How does a small helical protein grip a surface that offers few side chains for hydrogen bonds or salt bridges? That is the problem at this site on adenylate cyclase from Dethiosulfovibrio, where strands, loops and a helical stretch present mostly nonpolar residues.

Target sequence: MGTEIERKYLCKVVGTPRGDRRRIDQRYLLASKSLEVRLRSVVESCFFTVKTGGGMVRGEWESPIPSWLFRLVGCFAPWRIEKTRYLAGSWEVDIYPDLPGLAVAEVELPNESSPVPPLPGWLDLVEEITWDPRWKNKKLAKDGFPKRRNDG

Starting minibinder, 65 residues: SLFDDMDPSEKVRLSIAILVEYVARNGGGGGAIAAFALFLDRDAYRYFRRAWRRLLRRARRRRRR

All structures and outcomes here come from computation, not from measurement. Each variant carries swaps in the binder and is compared with the reference, the best design so far.

Problem: Binder Phe3 touches target Phe76, Ala37 meets target Trp61, and Asp41 has no lasting contact. Leu19, in the first helix, sits among target Leu39, Phe48, Ile65, Leu69 and Val73. Statement: F3W, L19Q, A37T and D41N would impair recognition. True?

Solution: True, predicted recognition is severely impaired. No reliable bound arrangement emerges. Burying polar glutamine at position 19 is a plausible cause, though the swaps cannot be separated.

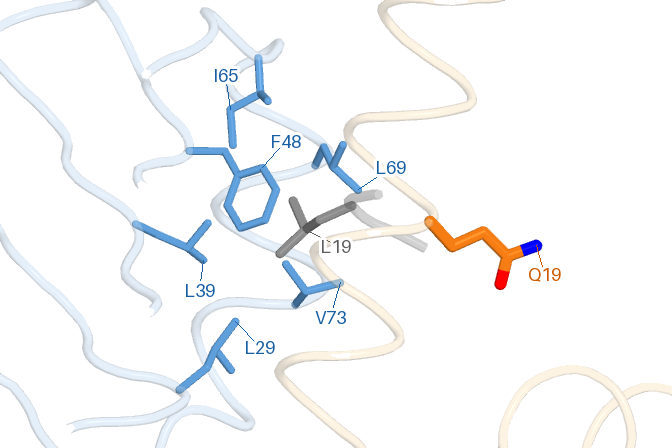
L19Q is overlaid on the reference pose near target Leu39, Phe48 and Leu69, with the old side chain gray, the new orange and target residues blue. Throughout, dashed lines are the polar contacts of just the one model drawn; a bond that most other predictions lack is treated as absent in the text.

Problem: Binder Ile18 grazes target Leu69 and Val73, Leu19 fills its nonpolar pocket, Gly30 skims target Ser63, and binder Phe48 meets target Leu30. Assuming the I18E, L19Q, G30E, F48D variant were built, would it beat the reference?

Solution: Probably not; it is predicted to fall far short, with no dependable pose. L19Q is again suspect, but three new acids could also be costly.

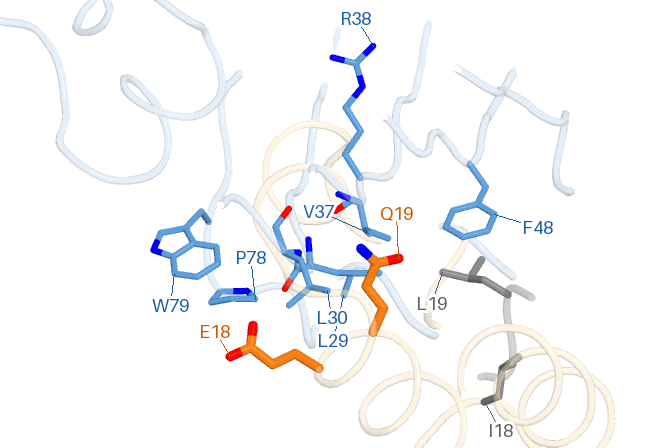
L19Q and I18E are overlaid on the reference pose, with target Leu29, Val37 and Phe48.

Problem: Binder Gly28, in a loop, has no regular partner, while Leu38 brushes target Val50. Do G28H and L38N make the binder stickier?

Solution: No, about equally sticky in the model. Neither new residue keeps a contact, although the binder shifts and its Phe36 reaches target Val50. Leu38 appears dispensable.

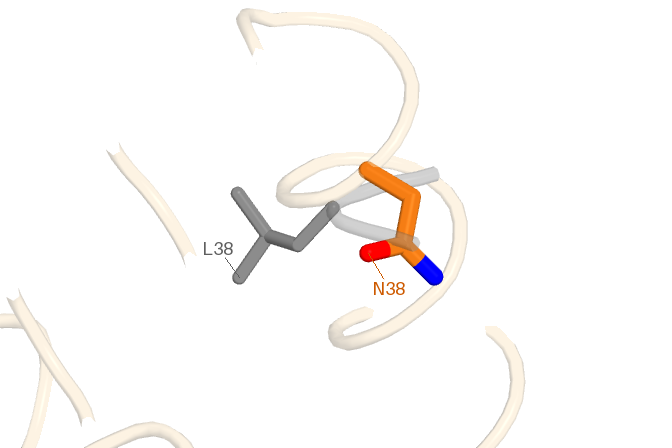
L38N is shown with the old binder overlaid on the new pose.

Problem: Binder Val23 rests against target Phe48 and Ser63, and Ile33 against target Trp61. Suppose V23A and I33R were present. Would this become a poorer binder?

Solution: No, it is predicted to be about as good. Ala23 only grazes the same partners and Arg33 holds no contact, suggesting that neither original side chain is essential in this pose.

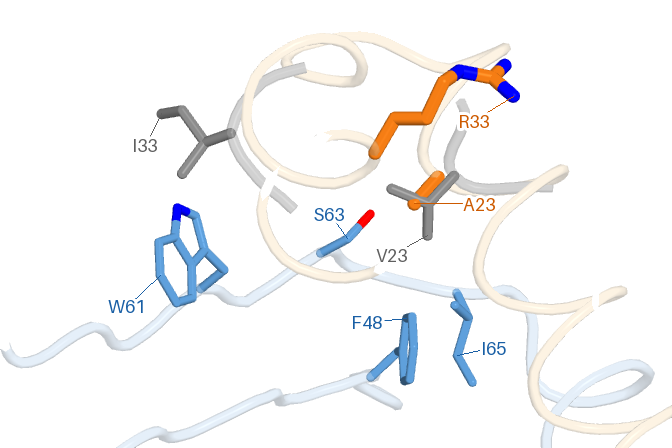
V23A and I33R appear with target Phe48, Trp61 and Ser63.

Problem: Binder Lys11 lies on target Phe76 and Leu19 occupies its pocket, while Ala34 and Leu38 skim target Trp61 and Val50, respectively. Statement: K11R, L19A, A34M and L38N would impair recognition. True?

Solution: True, computed recognition drops sharply, and no clear pose remains. Alanine probably leaves the pocket underfilled, which would mean that size matters there as well as oiliness, though other swaps may contribute.

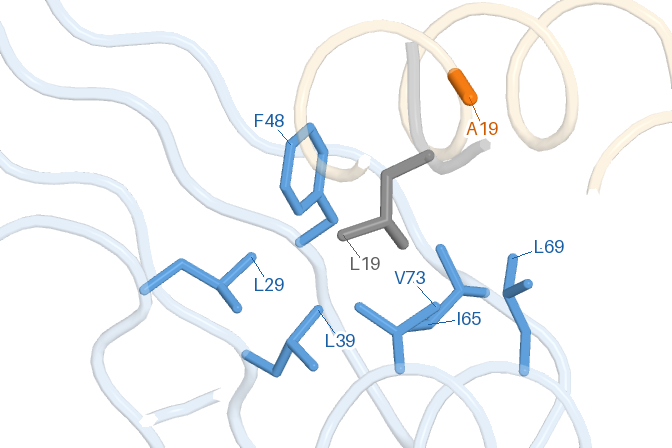
L19A appears among target Leu39, Phe48, Ile65 and Val73.

Problem: Binder Ser15 contacts target Leu29 and Val73; Asp7, Ala35 and Phe39 lack consistent partners. Would a variant with D7T, S15G, A35M and F39I beat the reference?

Solution: Most likely, yes; predicted binding improves, and this becomes the reference. In the second helix, Met35 settles against target Phe48 and Val50, and Ile39 brushes target Leu30, Leu35, Val37 and Val50. Gly15 grazes target Val73 and Phe76, while Thr7 stays unengaged. Extra nonpolar coverage of the strands may help, as may removing a hydroxyl from an oily surface.

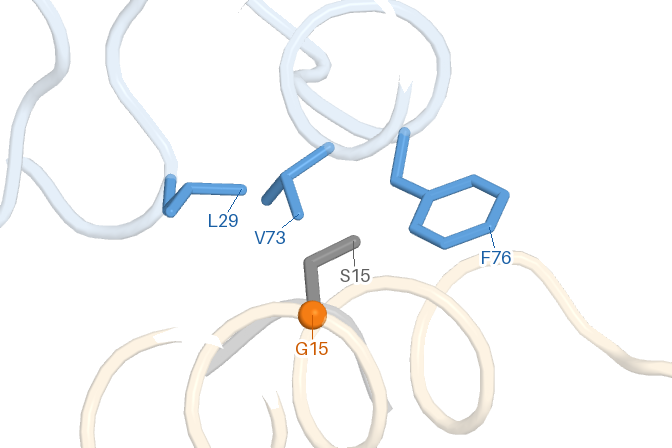
S15G appears beside target Leu29, Val73 and Phe76.

Problem: In this reference, binder Phe48 and Ala51, both in the third helix, make no sustained target contact. Do F48Y and A51V make the binder stickier?

Solution: Yes, stickier by prediction, and both swaps are carried forward. Neither new side chain engages the target, so contacts do not explain the gain.

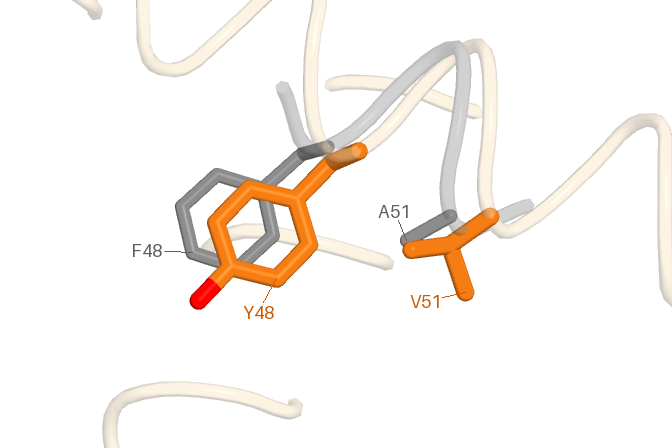
F48Y and A51V are shown, with no target residue near enough to draw.

Problem: Binder Lys11 leans on target Phe76, and Leu38 now on target Thr52. Suppose K11R and L38E were present. Would binding be poorer?

Solution: No, modelled binding is about as good, and the reference stands. Both partners are retained, perhaps because arginine and glutamate can pack through the carbon stems beneath their charged tips.

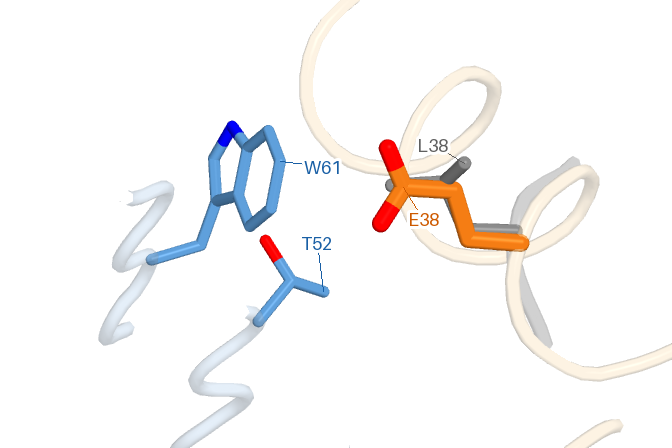
L38E appears with target Thr52 and Trp61.

Problem: Binder Leu38 touches target Thr52, whereas Ala24, Gly28 and Arg49 have no persistent contacts. Statement: A24I, G28H, L38N and R49L would impair recognition. True?

Solution: Not true; predicted recognition improves, making this the reference. His28 skims target Trp61 and Ser63, and the other new residues stay unengaged. Binder Met35 gains target Thr52, while Ile18 loses target Val73. Since G28H with L38N was neutral earlier, A24I or R49L may help indirectly, although the surrounding design has changed too.

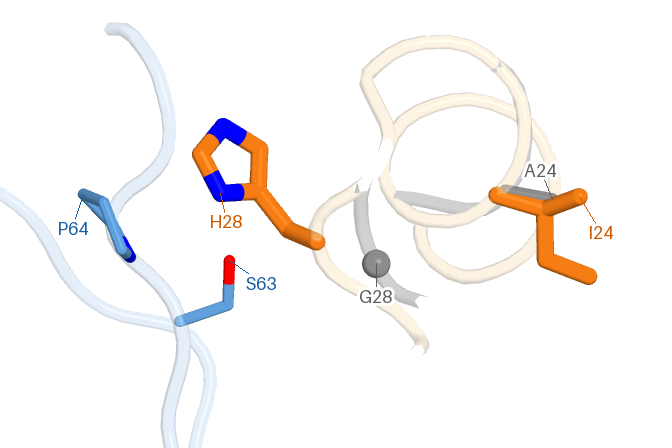
G28H and A24I appear with target Ser63 and Pro64.

Problem: Binder Val23 now bridges target Phe48 and Trp61, while loop residue Leu40 has no stable target partner. Assuming the V23A, L40E variant were built, would it beat the reference?

Solution: Probably not; its computed binding falls far short. Ala23 merely brushes target Phe48, and Glu40 finds no partner. Binder Val20, Phe36 and Ile39 lose contacts, though Val12, Ile18 and His28 gain some. V23A was tolerated earlier, so either valine matters more in this design or the new charge unsettles it.

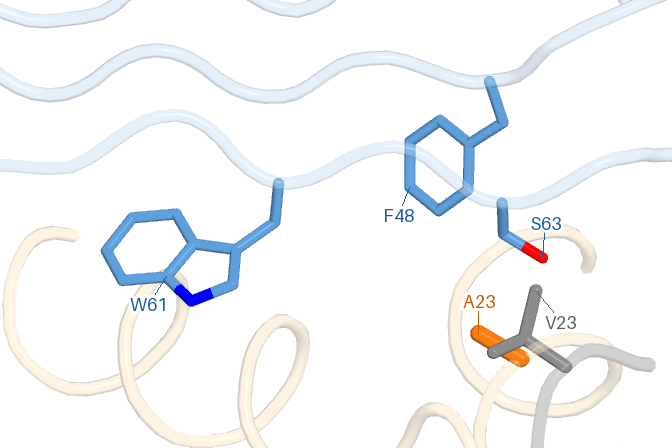
V23A appears beside target Phe48, Trp61 and Ser63.

Problem: Binder Ile16, Phe36 and Trp52 touch target Leu30, Trp61 and Leu72, respectively; binder Arg42 is unengaged. Do I16V, F36L, R42P and W52F make the binder stickier?

Solution: No, it is predicted to be much less sticky. Val16 only grazes target Leu29 and Val37, and Leu36 and Phe52 lose their hold. The smaller side chains probably lack reach, and proline may disturb the third helix.

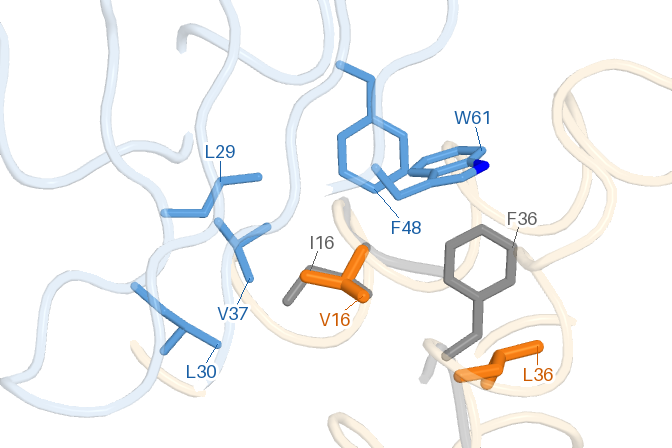
F36L and I16V appear with target Leu29, Leu30, Val37 and Trp61.

Problem: Binder Val12 meets target Leu29, Ile16 meets target Leu30, and Ile39 covers target Val37 and Val50. His28 skims target Trp61 and Ser63. Suppose V12M, I16W, H28T and I39T were present. Would this become a poorer binder?

Solution: Yes, a far poorer one in the model, with no trustworthy placement. Tryptophan may crowd the interface, while threonine brings a hydroxyl to a nonpolar patch.

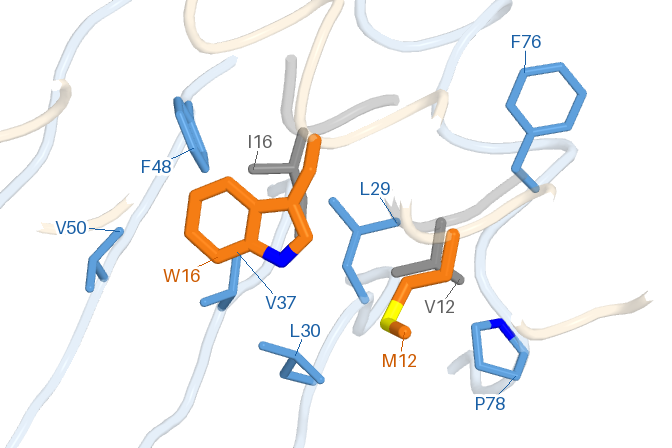
I16W and V12M appear with target Leu29, Leu30 and Pro78.

Problem: Binder Ile18 brushes target Leu69 and Leu72, and Ala32 rests on target Trp61. Statement: I18L and A32M would impair recognition. True?

Solution: Not true; predicted recognition stays steady, and the reference is unchanged. Leu18 reaches target Val73 and Met32 keeps target Trp61, but binder Val20 loses target Phe48. These changes may offset each other.

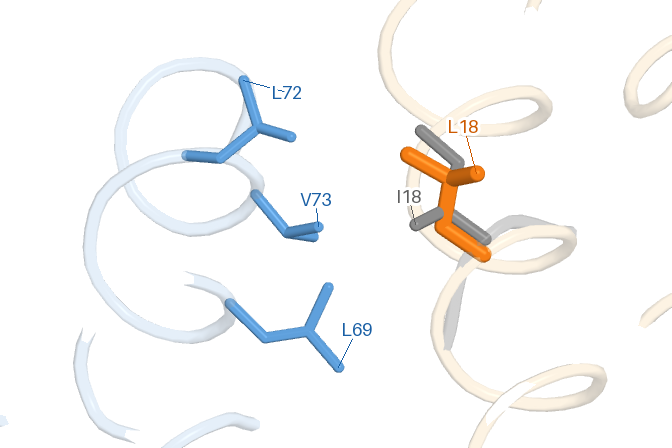
I18L appears beside target Leu69, Leu72 and Val73.

Problem: Binder Leu14 touches target Phe76, Gly15 skims target Val73 and Phe76, Leu19 fills its pocket, and Ala32 meets target Trp61. Would a variant with L14M, G15I, L19Y and A32F beat the reference?

Solution: Probably not; it is expected to fall far short, and its pose is unresolved. Added bulk at position 15 or 19 could keep the first helix from seating, though no swap is tested alone.

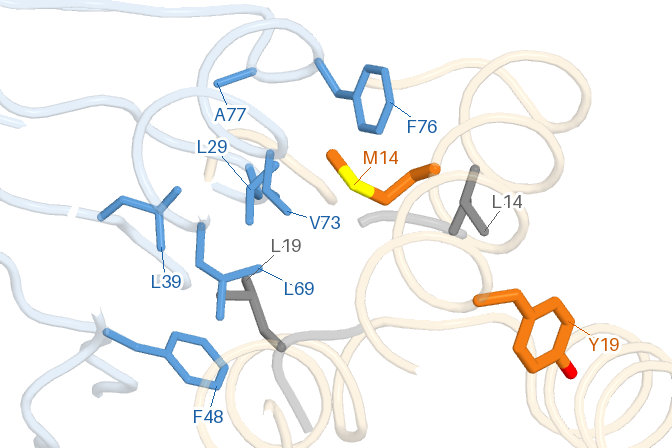
L19Y and L14M are overlaid on the reference pose near target Phe48, Val73 and Phe76.

Problem: Binder Tyr22 lies against target Ile65, Pro66 and Leu69, while binder Ser9 has no regular contact. Do S9R and Y22W make the binder stickier?

Solution: No, about equally sticky by prediction, so neither is kept. Trp22 retains those partners and adds target Trp68; Arg9 stays unengaged. Tyrosine may already cover the useful surface.

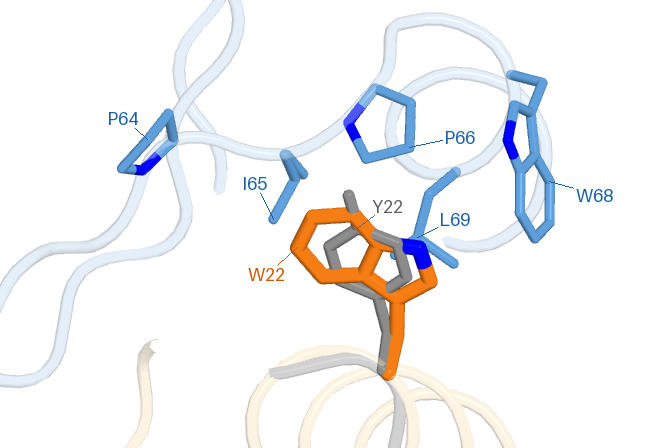
Y22W appears with target Ile65, Pro66, Trp68 and Leu69.

Problem: Binder Leu14 contacts target Phe76, Val20 meets target Phe48, Gly29 grazes target Trp61, and Ile39 covers target Val37 and Val50. Suppose L14F, V20F, G29L and I39T were present. Would binding be poorer?

Solution: Yes, predicted binding is far poorer, without a convincing pose. Crowding by the rings, lost loop flexibility or polarity at position 39 could each contribute.

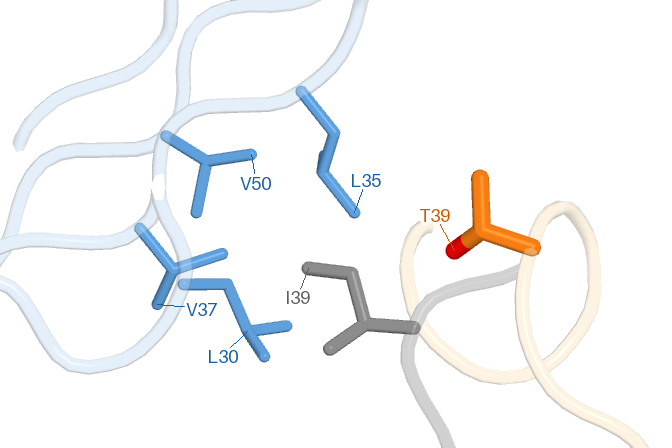
I39T is overlaid on the reference pose near target Leu30, Leu35, Val37 and Val50.

The best design overall carries D7T, S15G, A24I, G28H, A35M, L38N, F39I, F48Y, R49L and A51V, and is predicted to bind far better than the start.

Final sequence: SLFDDMTPSEKVRLGIAILVEYVIRNGHGGGAIAMFANILDRDAYRYYLRVWRRLLRRARRRRRR

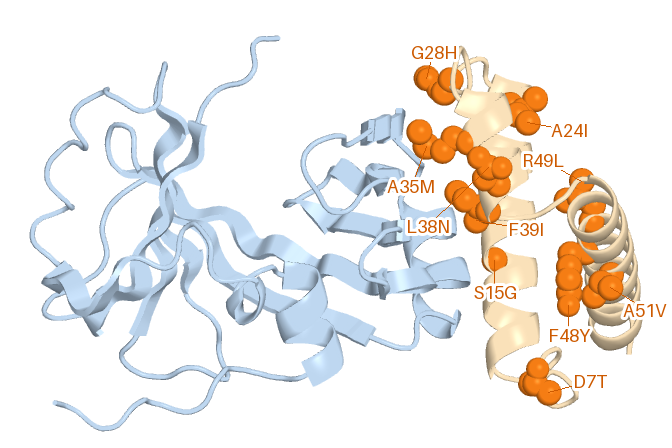
The final complex shows the target in pale blue, the binder in pale orange and side chains changed from the start as orange spheres.

The predictions favor broad nonpolar coverage by side chains of the proper size. On the binder's first helix, Leu19 fills the pocket of target Leu39, Phe48, Ile65, Leu69 and Val73. The binder's aliphatic Val12, Ile16, Val20 and Val23 flank it, with tiny glycine at 15 and tyrosine or tryptophan at 22. On the second helix, Met35 and Ile39 cover the target's strands, while Ala32 and aromatic Phe36 meet target Trp61. Binder Phe3, Lys11, Leu14 and Trp52 supply rings and carbon chains to the patch at target Leu72 and Phe76.

Polar residues are tolerated at binder position 38. Although the evidence comes from combined swaps, the predictions argue against replacing Leu19 with a polar, smaller or bulkier residue, putting large rings at 16 or 20, or placing threonine at 39. They also disfavor trimming positions 16, 36 and 52 alongside a proline at 42, and pairing alanine at 23 with glutamate at 40.